# Side-chain replacements in a minibinder for a MarR family regulator

The starting design is a helical minibinder of 94 residues, modelled against a bacterial MarR family transcriptional regulator.

Target sequence: MARTHKKVRFLPKGKRKHTEASAAKGVEEVLRILEGRWKLVILFHLFGGQVRRFSELRRSIPLVSEKMLIQQLRHMERDGVVRRFVHHQVPPKVEYSLTDWGQALCPALDALLTWVERRPSTEAVPIRPNHGTPLRTIDRASSAHQTD

Starting design: SNMEELARLLRESLDDEELTREAAREFKRRLTEIFERMVRNGELGYFVEPYLRGLIEETARLIRLGDEEEMRRRLKALIRSAIKFVAVVQEHNQ

The predicted pose of the binder on its target:
Amino acid sequence: MARTHKKVRFLPKGKRKHTEASAAKGVEEVLRILEGRWKLVILFHLFGGQVRRFSELRRSIPLVSEKMLIQQLRHMERDGVVRRFVHHQVPPKVEYSLTDWGQALCPALDALLTWVERRPSTEAVPIRPNHGTPLRTIDRASSAHQTD
Amino acid sequence: SNMEELARLLRESLDDEELTREAAREFKRRLTEIFERMVRNGELGYFVEPYLRGLIEETARLIRLGDEEEMRRRLKALIRSAIKFVAVVQEHNQ
């Protein structure tokens, strides 16, 4: 049986290092924050620092239900990506925008696009003639469910 | 570089204590020129480009506000956020 050691390693002064575990948790958190179809669509409509009323977002994303849009925006606000601002007037005006931290996702998403665009070409690999459809090695498609 | 030129323009405009409506129009004009150069040169990623386009659009909207003090205040807030964003883009490109 391999013994697990909890060993404190020397860290460079002035900067903190990720451990393997903390790096994995960090990436998992990013994936959780961006999960689902609607969060990226909402993010797209808030790029550029646009301030949008709820009704404007609703019109821009006609396939999303009102309930789902509210839920998604609340999740994004809780996660610190979206700012919600309530103008106490008659009738009340609620506006949404990205936080500076939420805007900072843009160059990271561009880097991810560059990465996925460099995926090696895959050709359909024949499988046994009696079974199945050839599988493509594209991670995005086969475990996702359409929710609309 | 064009991103460095953009960073300088943003700082210059933020430091202008009398950012008048005319100065805001000049800021928008220079911002648009830098942006269009970056687009022509293929310098912008898919997600960074809409941010900068939105910055131009929001600047145009703010310039049309009737209250110049309100325009100035909101435009400076927008520029502060843009400075932070451009800094992140520059760090990412290092």

No structure or binding outcome here comes from measurement; all are computed predictions.

The binder meets the target with its third and fourth helices. On helix 3, the backbones of Y46, F47 and V48 hydrogen-bond to target D110. Binder F47 lies against the target's own F47, C106, L109, D110 and L113, while binder Y51 reaches target G48 and Q103. On helix 4, S81 hydrogen-bonds to target D100 and K84 forms a salt bridge with it. Binder F85, V88, V89 and H92 follow the target helix from Q103 to P107.

Each mutant is built on the running best and compared with it.

## F47L

Replacing binder F47 with leucine brings a large predicted loss. The phenylalanine covers a mostly nonpolar target patch, whereas the mutant has no reliable pose. Leucine is hydrophobic too, but may be too short or the wrong shape to fill the site.

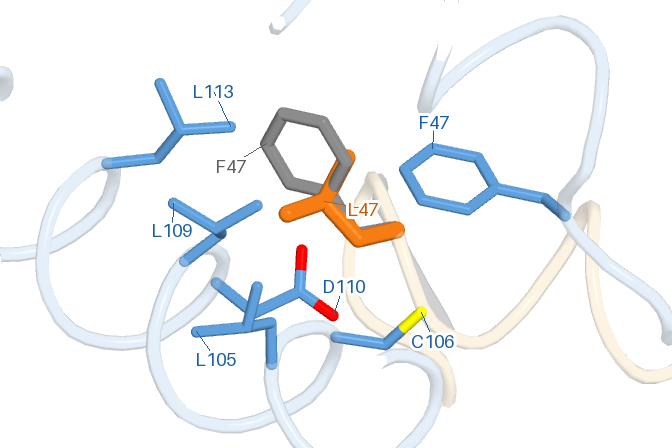
F47L laid onto the earlier design's pose, with the old side chain gray, the new one orange, and target residues including F47, C106, L109 and L113 blue. Throughout, dashed lines are the polar contacts of just the one model drawn; the text counts only contacts that most of the models share.

## F47H

With histidine at binder position 47, the design is far less likely to bind, by the model. Again no dependable placement emerges. Histidine keeps a flat ring, but a smaller, more polar one, probably a poor partner for target L109 and L113.

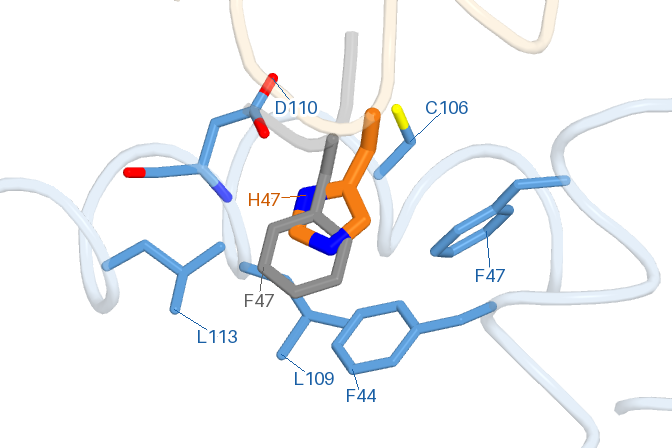
F47H with target F44, F47, C106, L109, D110 and L113.

## E58R and H92F

Together, E58R and H92F are predicted to strengthen binding. On helix 3, E58 has no lasting target contact, while R58 reaches target G49 and hydrogen-bonds to its backbone. On helix 4, H92 touches target P107, while F92 also covers A108 and A111, small nonpolar residues that suit a hydrophobic ring. Either replacement could be responsible, and both enter the running best.

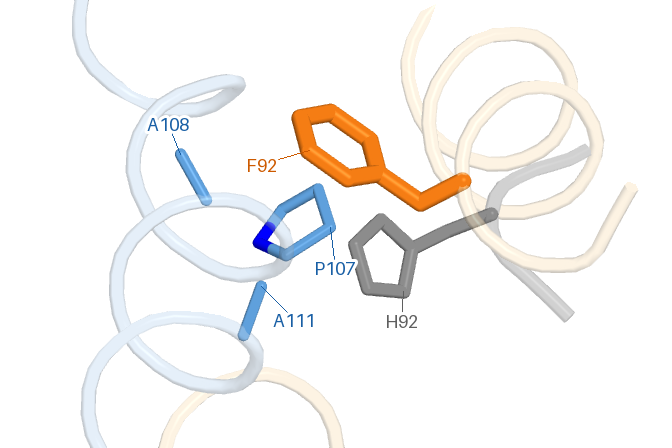
H92F with target P107, A108 and A111.

## Y51S

Y51S, on binder helix 3, gives a predicted loss. The tyrosine rests against target Q103; serine hydrogen-bonds to it instead, and binder F85 loses contact with target P107. The new bond apparently cannot make up for the missing ring, which may also support neighbouring contacts.

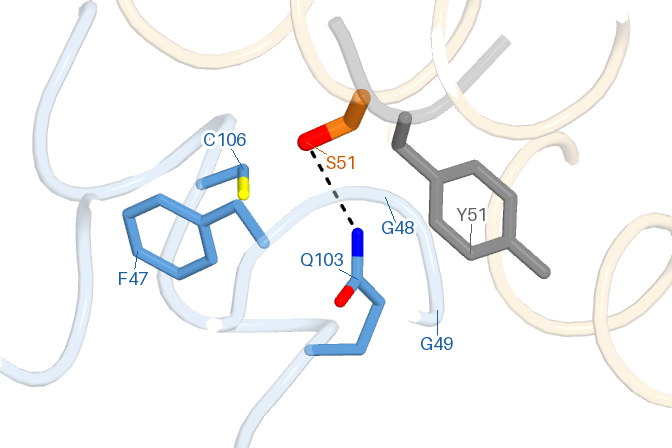
Y51S with target F47, G48, G49, Q103 and C106.

## F85Y

Adding a hydroxyl to binder F85 through F85Y is predicted to weaken binding. Both rings meet target Q103 and C106, but tyrosine gives up P107. The hydroxyl gains no hydrogen bond to the target and may shift the ring off the proline.

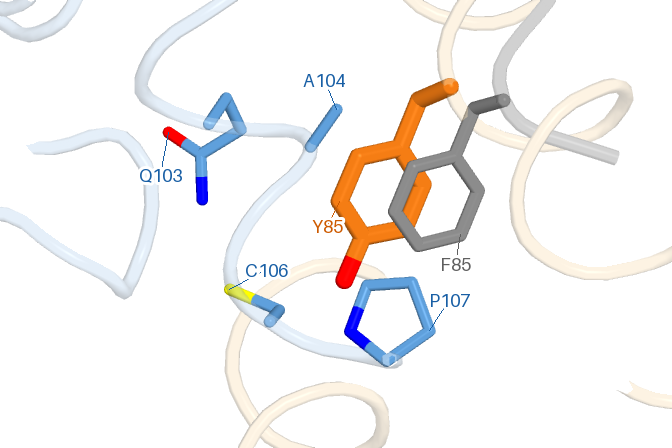
F85Y with target Q103, A104, C106 and P107.

## P50V

The P50V mutant is more likely to bind, by the model. Proline at this helix 3 position only grazes target G48, whereas valine settles against target F47. That nonpolar contact plausibly outweighs the accompanying loss of contact between binder Y46 and target L113. V50 is carried forward.

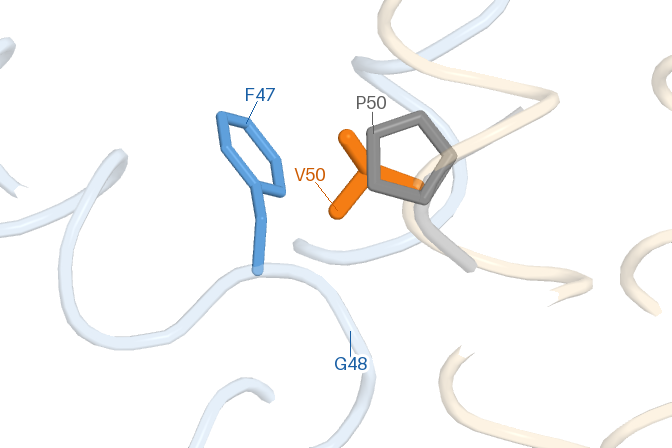
P50V with target F47 and G48, the old binder laid onto the new pose.

## G45N

G45N, in the binder loop just before helix 3, produces a large predicted loss. Glycine only brushes target D110; asparagine presses against it, and binder V48 loses target C106. These changes hardly explain so large an effect. Possibly the loop needs glycine's backbone freedom, or a side chain crowds the approach to D110.

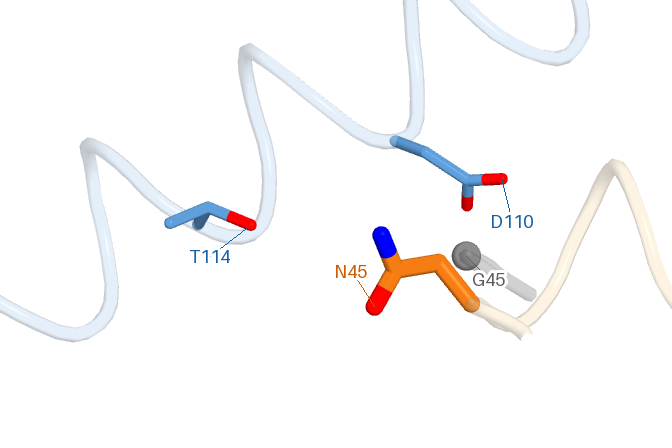
G45N with target D110 and T114.

## V89L and F92S

Pairing V89L with F92S on binder helix 4 makes the design less likely to bind, by the model. Leucine keeps valine's contact with target P107, but serine scarcely reaches P107 and abandons A108, both of which F92 covers. The lost ring is the likelier cause, though neither replacement is tried alone.

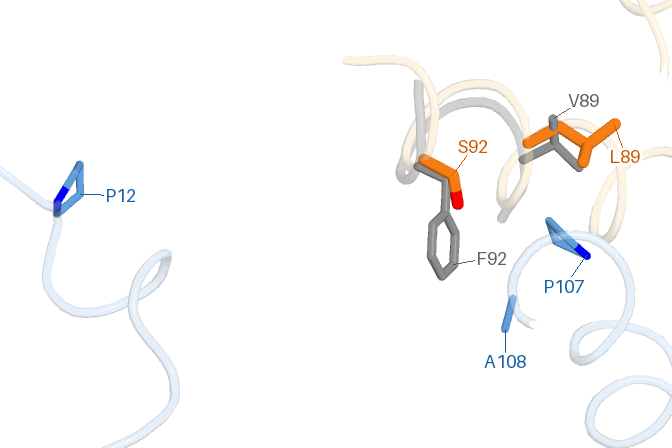
V89L and F92S with target P12, P107 and A108.

## F47Q

Glutamine in place of binder F47 is predicted to weaken binding sharply. In the running best, the phenylalanine's contacts now include target F44, while the mutant cannot be placed with confidence. A polar amide presumably gains little among these aromatic and aliphatic side chains.

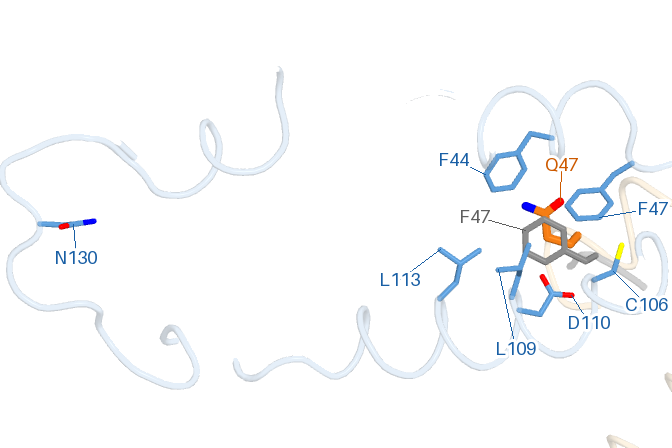
F47Q with target residues including F44, F47, C106, L109 and L113.

## E91Q

E91Q leaves predicted binding essentially unchanged. The glutamate, on binder helix 4, only skims target P12, and glutamine makes no steady contact. The charge seems to matter little at this edge of the interface, and the running best keeps E91.

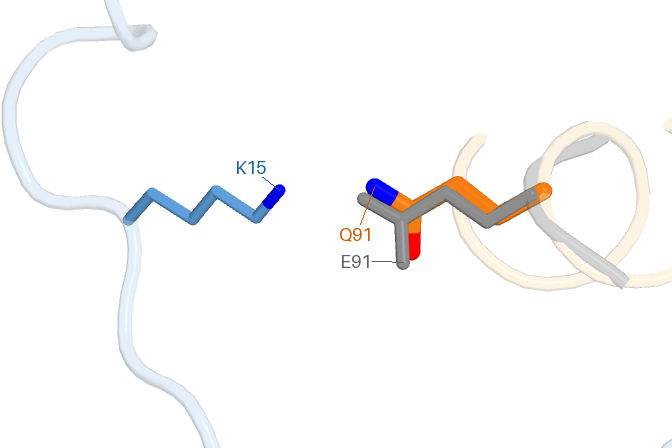
E91Q with target K15.

## V48T

By the model, V48T is about as likely to bind as the running best. Binder V48 lies against target C106 and P107. Threonine gives up those contacts, keeps the backbone hydrogen bond to target D110 and adds another bond to that residue. The polar gain may offset the nonpolar loss; V48 stays.

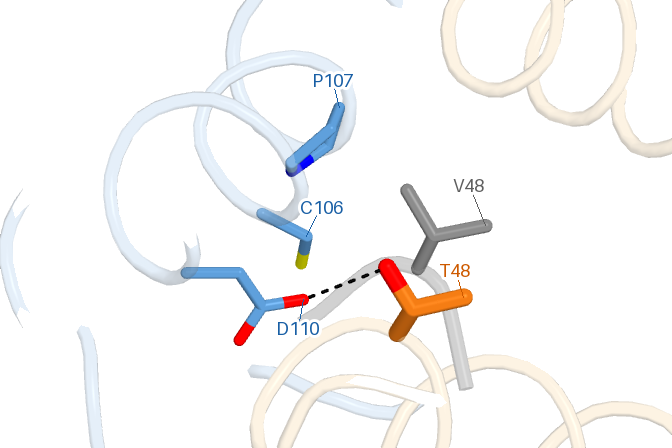
V48T with target C106, P107 and D110.

## F47K

A large predicted loss follows when lysine replaces binder F47. The ring's seat between target F44, F47, L109 and L113 gives way to an uncertain pose. Although target D110 is close, putting a charge into this hydrophobic patch probably costs more than any attraction returns.

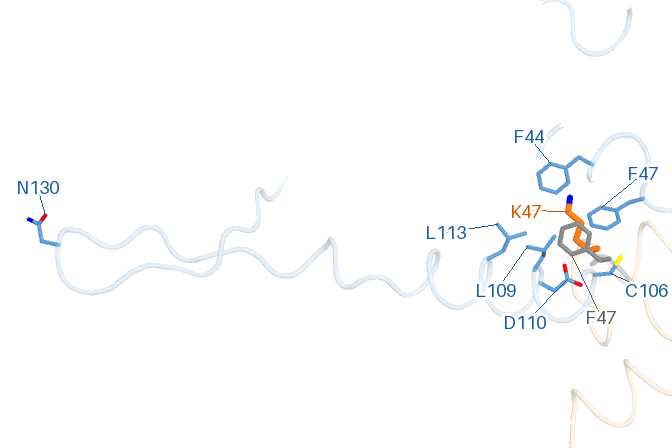
F47K with target residues including F44, F47, L109, D110 and L113.

## F47M and R58N

The combination of F47M and R58N is predicted to weaken binding. Methionine keeps the backbone bond to target D110 and the phenylalanine's other contacts except L113. Asparagine trades arginine's contact with target G49 for hydrogen bonds to the G48 and G49 backbone. Methionine's length and flexibility may preserve a pose where leucine does not, but the loss cannot be assigned to either replacement.

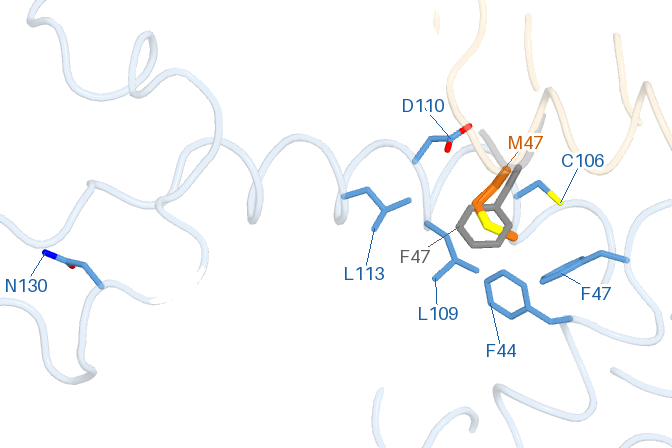
F47M with target residues including F44, F47, C106, L109 and L113.

## F92Y

F92Y makes no appreciable difference to predicted binding. Tyrosine covers target P107 and A108 just as binder F92 does, suggesting that the ring does the work and the hydroxyl is simply accommodated. F92 remains in the running best.

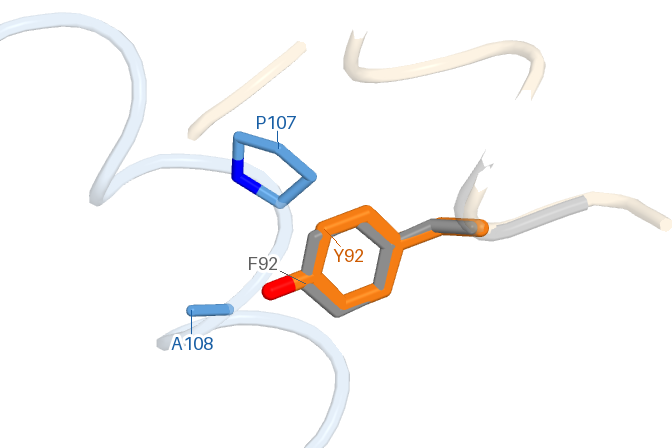
F92Y with target P107 and A108, the old binder laid onto the new pose.

## F47Y

Tyrosine at binder position 47 yields a predicted gain. It keeps the phenylalanine's contacts with target F47, C106, L109, D110 and L113, including the backbone bond, while target F44 passes to binder V50. Binder Y51 gains target G48, the G54 backbone hydrogen-bonds to target Q50, and R58 leaves target G49. The hydroxyl has no evident bonding partner on the target, so the benefit may come from a subtle reseating of helix 3. Y47 is kept.

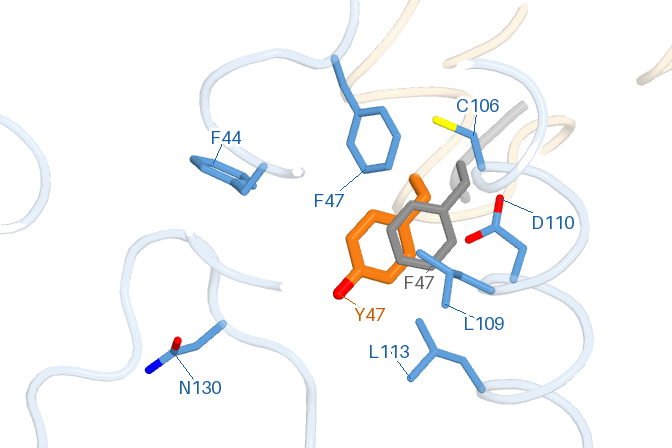
F47Y with target residues including F44, F47, C106, L109, D110 and L113.

## The resulting design

The best design overall carries F47Y, P50V, E58R and H92F. It has a confidently modelled interface and is far more likely to bind than the start, by the model.

Final design: SNMEELARLLRESLDDEELTREAAREFKRRLTEIFERMVRNGELGYYVEVYLRGLIERTARLIRLGDEEEMRRRLKALIRSAIKFVAVVQEFNQ

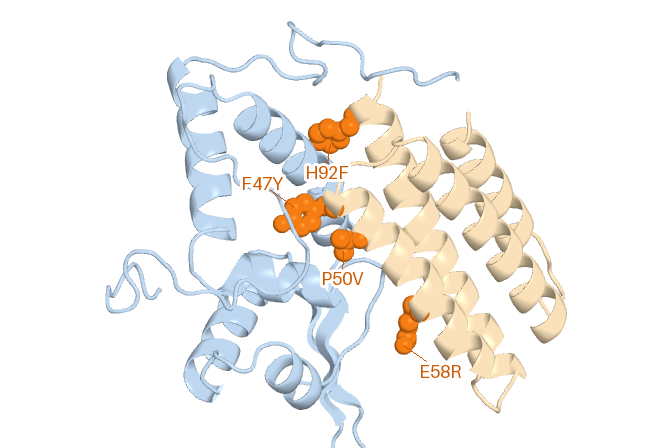
The final complex, with the target pale blue, the binder pale orange and side chains that differ from the start as orange spheres.

## What this target wants

The predictions favor a large aromatic residue at binder position 47, preferably tyrosine, against target F47, C106, L109 and L113. Leucine, histidine, glutamine and lysine are all to be avoided there. Nearby, they favor keeping the backbone of binder positions 46 to 48 bonded to target D110, with glycine rather than asparagine at 45. Valine or threonine serves at 48, valine at 50 meets target F44 and F47, and tyrosine is preferred to serine at 51.

On binder helix 4, the predictions favor nonpolar cover for target P107: phenylalanine rather than tyrosine at 85, and either ring at 92. Support for that ring and for R58 comes only from paired replacements. Binder S81 and K84 pair with target D100 in both the starting and final designs but are never varied, while position 91 appears indifferent to losing its charge.